Interviewer: How does a binder hold on to loops where oily side chains sit among positively charged arginines? That is the problem at this site on the NlpC/P60 domain-containing protein from Aurantiacibacter gangjinensis.

The target sequence is: MRFAEAATQLIGTPFRFRGRDTASGVDCVGLVALALSHSGHTIPPLPAYRMRTASIAQFDSVLARLPLRRVEGVKSAGDIILLSPSASQLHLAIIGERGDLIHAHAGLGRVVASPPTLAWPSTAHWRLVTD

The starting minibinder, 75 residues long, is: SKREELKEKLRKELEELEKRGLDISDLAKRLGKEDAEDDLMTELMRAEEGNGEGMSDEEIEEVIKILKEIVKEHQ

Designer: Every structure and outcome here is computed rather than measured. At the start, the binder's third helix lays Met41, Thr42 and Met45 against the patch around target Phe15 and Phe17. Binder Asp39 and Glu48 pair with target Arg16 and Arg52, respectively, while Glu15 and Glu18 reach over from the binder's first helix. Each trial makes a swap in the template, meaning the best design so far, and only an improvement is carried forward.

Interviewer: Could R46K cost the binder some of its grip on the target?

Designer: No, the predicted grip stays as before. Binder Arg46, in the third helix, only grazes the target from Ala106 to Gly109. Lysine keeps the charge and is just as loosely engaged, near target Phe15, Ala106 and Gly109.

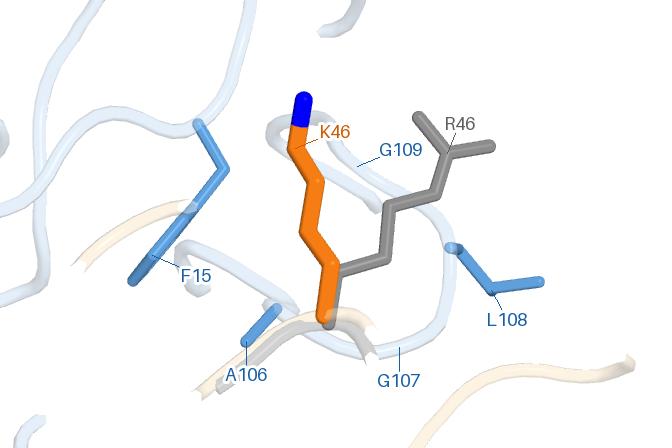
R46K is shown with the old side chain gray, the new one orange, and target Phe15 and Ala106 to Gly109 blue. The close-ups each come from a single predicted structure, whose polar contacts are dashed; only those that persist from model to model count as bonds in the text.

Interviewer: Does K19M reduce binding to the target?

Designer: No, predicted binding holds. Lys19, in the binder's first helix, brushes target Thr53. Methionine settles against that residue, and binder Glu15 adds packing with target Ser88, but the closer fit brings no clear benefit.

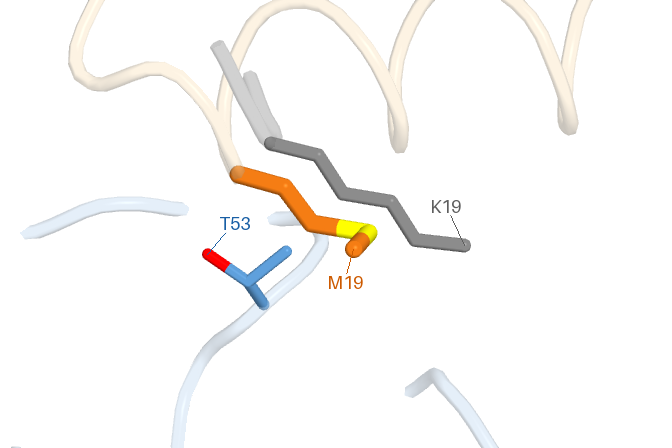
K19M is shown with target Thr53.

Interviewer: Any binding penalty from N51E?

Designer: None is predicted, and no bonus either. Neither asparagine nor glutamate at this binder loop position makes lasting contact with the target, so the added charge has no evident partner.

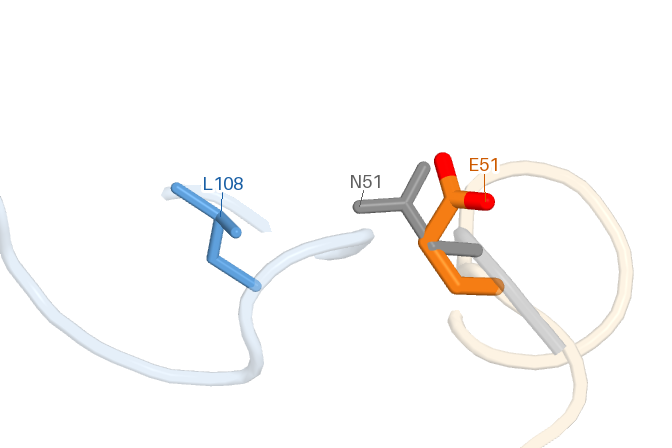
N51E is shown with target Leu108.

Interviewer: If T42I were adopted, would it be worth keeping for binding purposes?

Designer: No, predicted binding declines sharply. Binder Thr42 rests against target Phe15 and Arg16 and hydrogen-bonds to the backbone of target Phe17. With isoleucine, the binder cannot be placed reliably. Both side chains branch near the backbone, but isoleucine is larger and has no hydroxyl, which suggests a snug spot that needs a polar group.

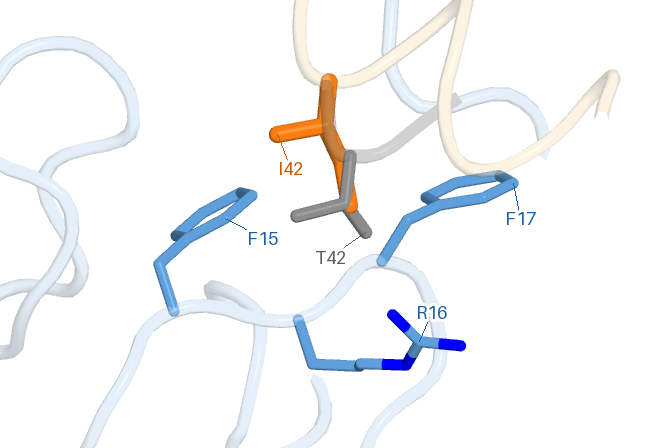
T42I is shown with target Phe15, Arg16 and Phe17.

Interviewer: Could N51D cost the binder some grip?

Designer: No, the modelled grip is about the same. Aspartate, like asparagine and glutamate at this binder loop position, finds no regular partner on the target.

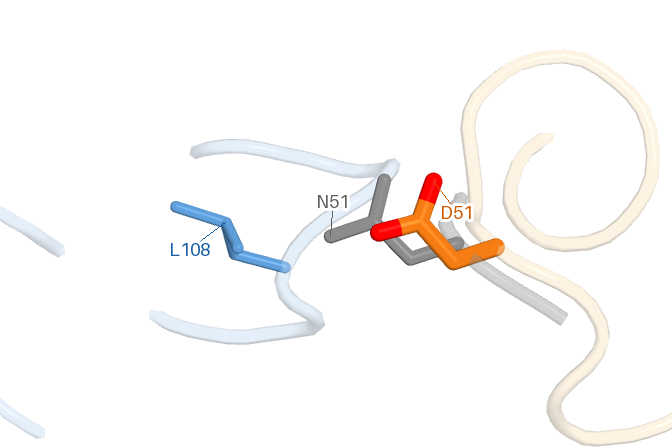
N51D is shown with target Leu108.

Interviewer: Does G50S reduce binding?

Designer: No, computed binding holds. Gly50, in the same binder loop, hardly reaches target Gly107. Serine rests against it, and binder Lys19 meets target Thr53, but these additions seem to matter little.

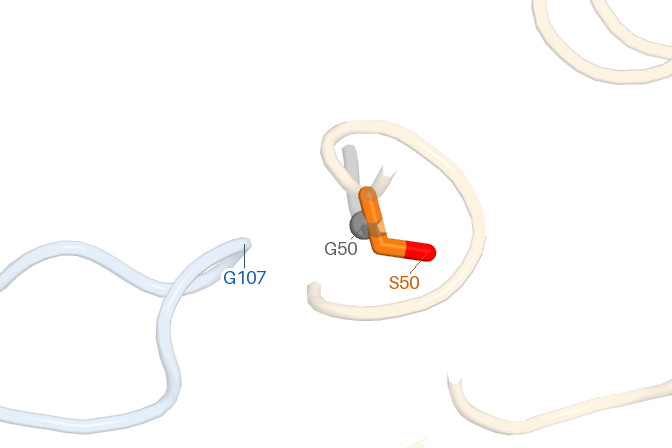
G50S is shown with target Gly107.

Interviewer: Any binding penalty from L14K?

Designer: Yes, a large predicted penalty. Leu14, in the binder's first helix, only skims target Arg52, yet the lysine variant has no dependable binding arrangement. So faint a contact explains little. Lysine may repel the arginine, or the leucine may help hold the binder's helices together.

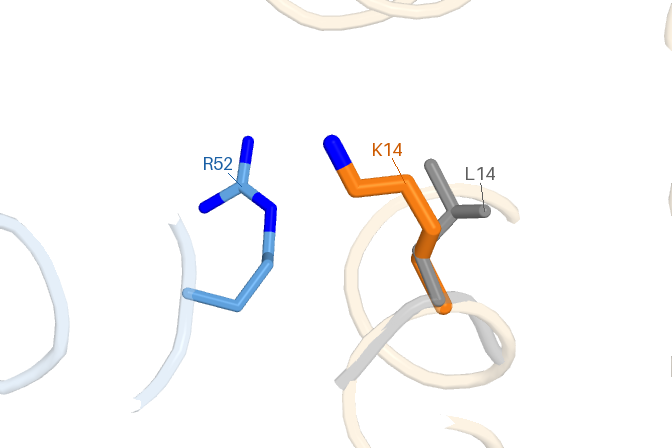
L14K is overlaid on the template's pose, with target Arg52.

Interviewer: Would D39M be worth keeping?

Designer: No, predicted binding falls steeply. Asp39, in the binder's third helix, forms a salt bridge with target Arg16. Methionine has no charge to offer, and the binder's placement becomes uncertain, so that pairing probably acts as an anchor.

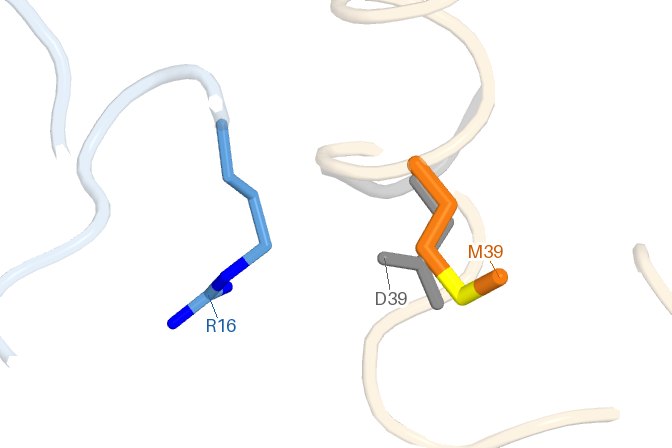
D39M is shown with target Arg16.

Interviewer: Could E15N cost the binder some grip?

Designer: No, the computed grip barely changes. Binder Glu15, in the first helix, lies against target Arg52 and hydrogen-bonds to target Ser88. Asparagine hydrogen-bonds to target Arg52 instead, while binder Glu18 loses its bond to that arginine's backbone. The gains and losses may cancel.

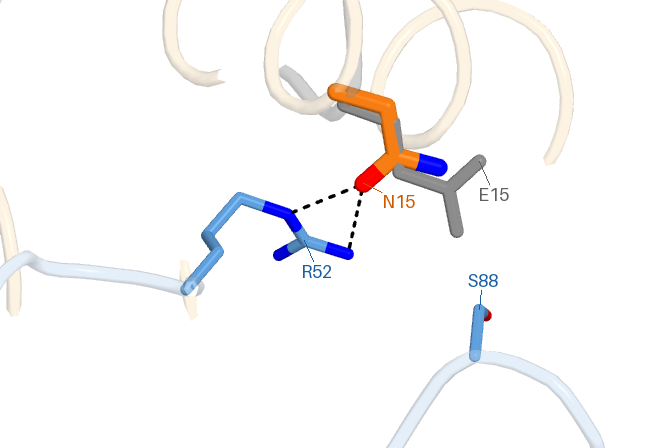
E15N is shown with target Arg52 and Ser88.

Interviewer: Does M41L reduce binding?

Designer: Yes, it reduces predicted binding. Binder Met41 sits against target Phe17. Leucine keeps that contact and adds target Met51, but binder Arg11 now lies near the like-charged target Arg52. The branched side chain may seat the binder less comfortably.

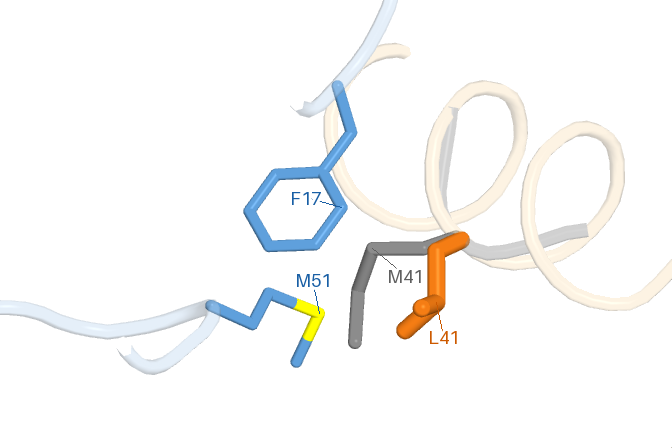
M41L is shown with target Phe17 and Met51.

Interviewer: Any binding penalty from D38V?

Designer: Yes, a penalty is predicted. Asp38, in the binder's third helix, lightly meets target Arg16, Phe17 and Arg18. Valine presses against target Arg16, but probably cannot make up for losing a negative charge near those arginines.

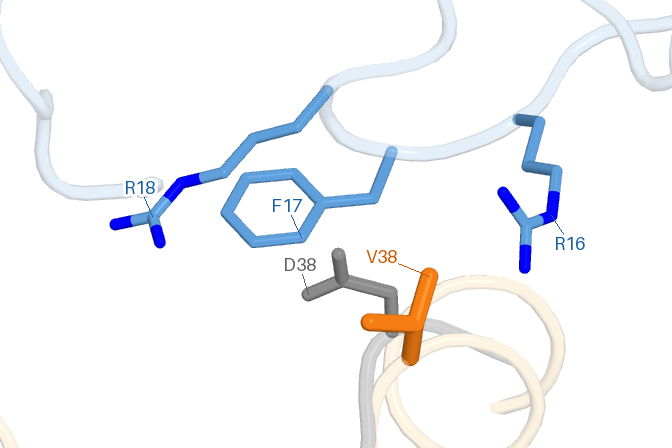
D38V is shown with target Arg16, Phe17 and Arg18.

Interviewer: If E18L were adopted, would it be worth keeping?

Designer: No, modelled binding is far worse. Glu18, in the binder's first helix, lies along target Arg52, hydrogen-bonds to its backbone, and uses its own backbone to bond to target Arg50. Leucine leaves the binder's position unresolved, perhaps because its side chain can neither hydrogen-bond nor offset the nearby positive charge.

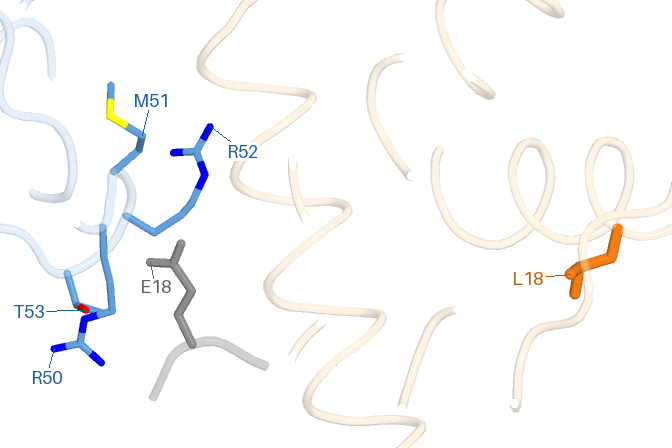
E18L is overlaid on the template's pose, with target Arg50 to Thr53.

Interviewer: Could E48Q cost the binder some grip?

Designer: No, the predicted grip tightens, and the swap joins the template. Glu48, in the binder's third helix, forms a salt bridge with target Arg52; glutamine, similar in size but neutral, makes a hydrogen bond instead. Binder Glu18 loses contacts with that arginine, but binder Asp23 meets target Arg50 and binder Asp38 pairs with target Arg18. The benefit may come from this wider rearrangement.

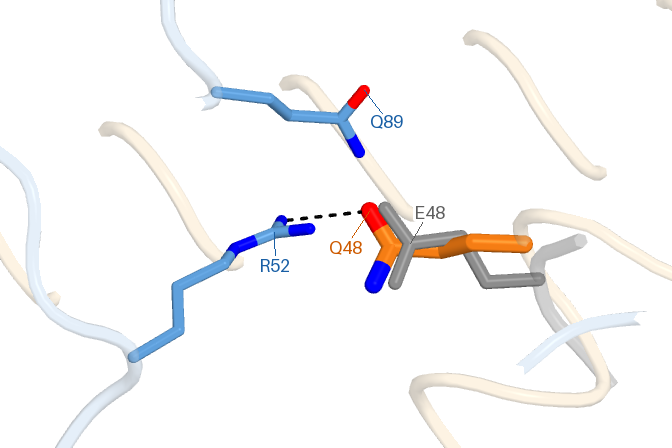
E48Q is shown with target Arg52 and Gln89.

Interviewer: Does D23K reduce binding?

Designer: Yes, it greatly reduces predicted binding. Asp23, in a binder loop, rests against target Arg50 and Met51. Lysine holds neither, plausibly repelled by the arginine. Binder Asp38 also loses its salt bridge with target Arg18, and binder Glu15 its hydrogen bond to target Ser88. Binder Glu18 gains contacts with target Arg50 and Arg52, but apparently too little to compensate.

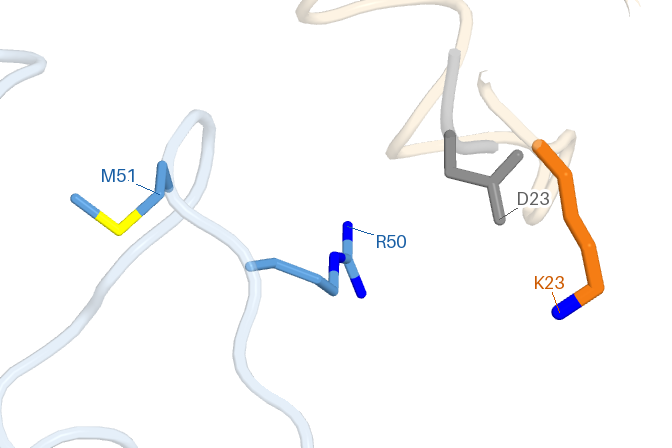
D23K is shown with target Arg50 and Met51.

Interviewer: Any binding penalty from M41S?

Designer: Yes, a computed penalty. Serine keeps binder Met41's contact with target Phe17 and, along with binder Leu44 and Met45, meets target Met51. However, binder Asp23 and Asp38 lose packing against target Arg50 and Arg18, respectively. Since leucine also falls short, methionine's long, flexible shape may be what fits.

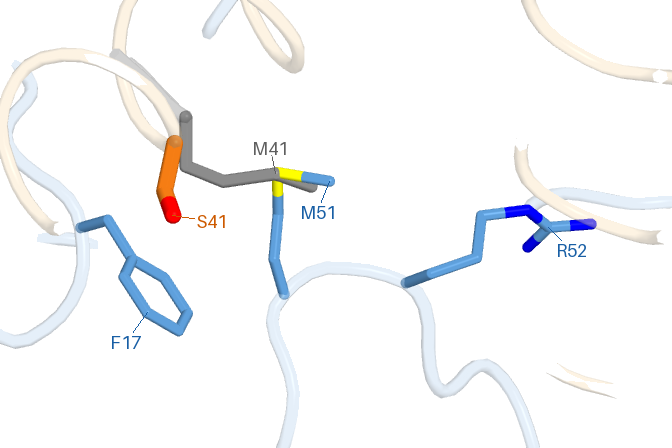
M41S is shown with target Phe17, Met51 and Arg52.

Interviewer: Would R11S be worth keeping?

Designer: Yes, predicted binding improves, so it enters the template. Arg11, in the binder's first helix, hydrogen-bonds to target Ser88, whereas serine merely brushes target Arg52. Removing positive charge near that arginine may outweigh the lost bond.

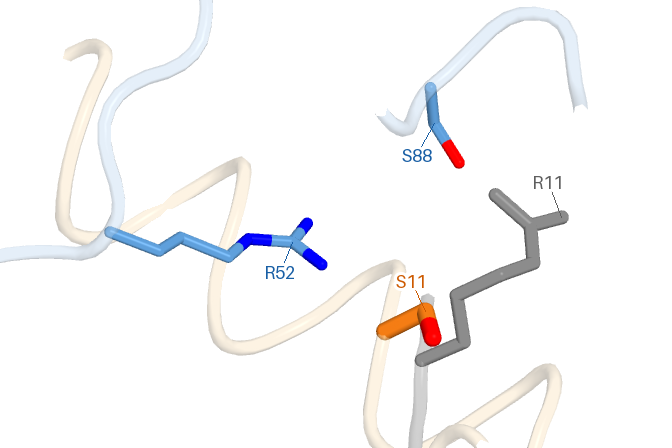
R11S is shown with target Arg52 and Ser88.

Interviewer: Could L27I cost the binder some grip?

Designer: Yes, the modelled grip loosens. Neither side chain, in the binder's second helix, consistently reaches the target, so the effect is probably indirect. Binder Ile24 loses its contact with target Met51, although binder Glu37 gains a salt bridge with target Arg18.

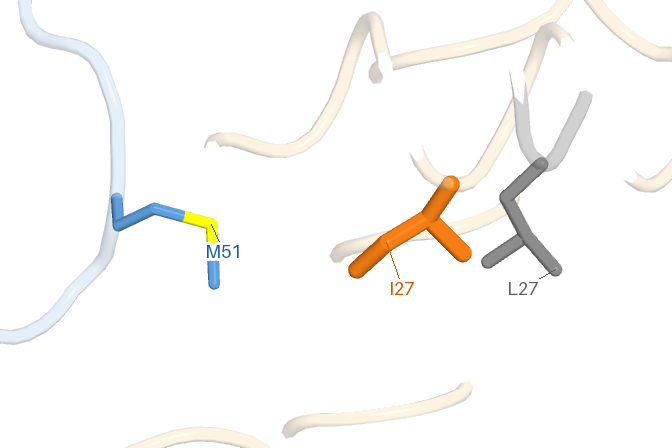
L27I is shown with target Met51.

Interviewer: Does E37Y reduce binding?

Designer: No, it increases predicted binding, and the template takes it up. Glu37, in the binder's third helix, forms a salt bridge with target Arg50. Tyrosine instead lies against target Phe17 and Arg50 and hydrogen-bonds to the latter's backbone. A ring bearing a hydroxyl seems to suit this partly oily, partly polar surface.

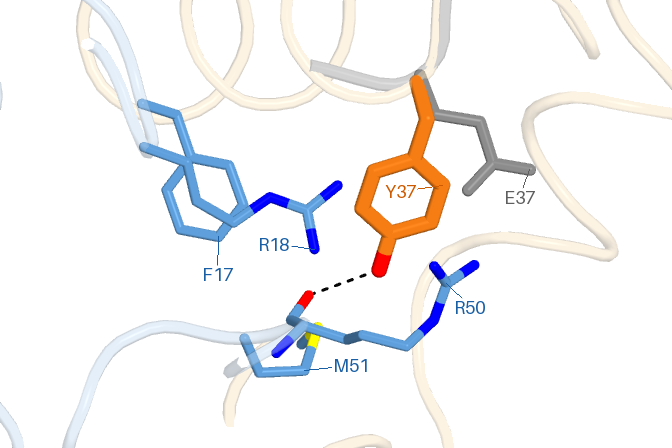
E37Y is shown with target Phe17, Arg18, Arg50 and Met51.

Interviewer: Any binding penalty from D38E?

Designer: Yes, a severe one is predicted. Glutamate, one carbon longer, keeps binder Asp38's salt bridge with target Arg18 but loses its contact with target Phe17. Binder Glu18 and Asp23 also lose salt bridges with target Arg52 and Arg50, respectively. Together with valine's result, this suggests that both charge and short reach matter.

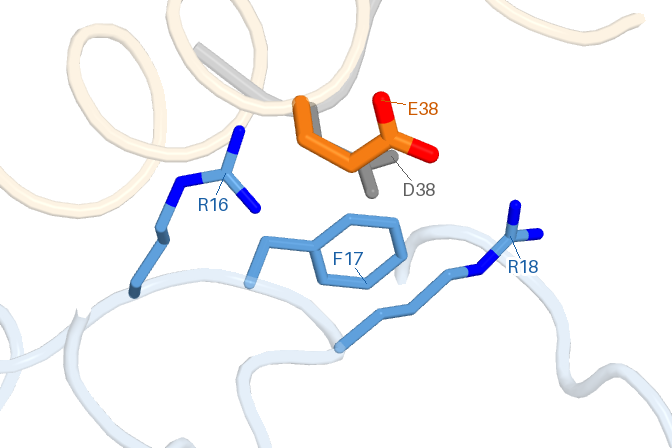
D38E is shown with target Arg16, Phe17 and Arg18.

Interviewer: Which design comes out best?

Designer: The one carrying R11S/E37Y/E48Q. Its predicted binding is far better than the start's, with a confidently modelled interface.

Its sequence is: SKREELKEKLSKELEELEKRGLDISDLAKRLGKEDAYDDLMTELMRAQEGNGEGMSDEEIEEVIKILKEIVKEHQ

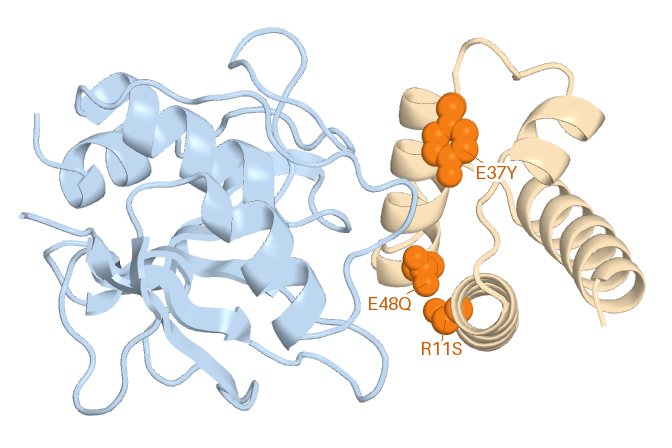
The final complex shows the target pale blue, the binder pale orange, and the R11S/E37Y/E48Q side chains as orange spheres.

Interviewer: What does this target want from a binder?

Designer: The predictions favor a hydrophobic center edged with well-placed acids. Binder Tyr37, Met41 and Met45 cover target Phe17, while binder Leu17 and Ile24 meet target Met51. Of the options tried, the binder does best with an aromatic hydrogen bonder at 37, flexible methionine at 41 and threonine's hydroxyl at 42. Around them, binder Glu18, Asp23, Asp38 and Asp39 pair with target Arg52, Arg50, Arg18 and Arg16, respectively. Neutral polar side chains are favored at binder positions 11 and 48, while 15, 19, 46, 50 and 51 tolerate the swaps tried. The predictions argue against positive charge at binder positions 11, 14 and 23, oily replacements at 18, 38, 39 and 42, and even the modest reshaping of M41L, L27I or D38E.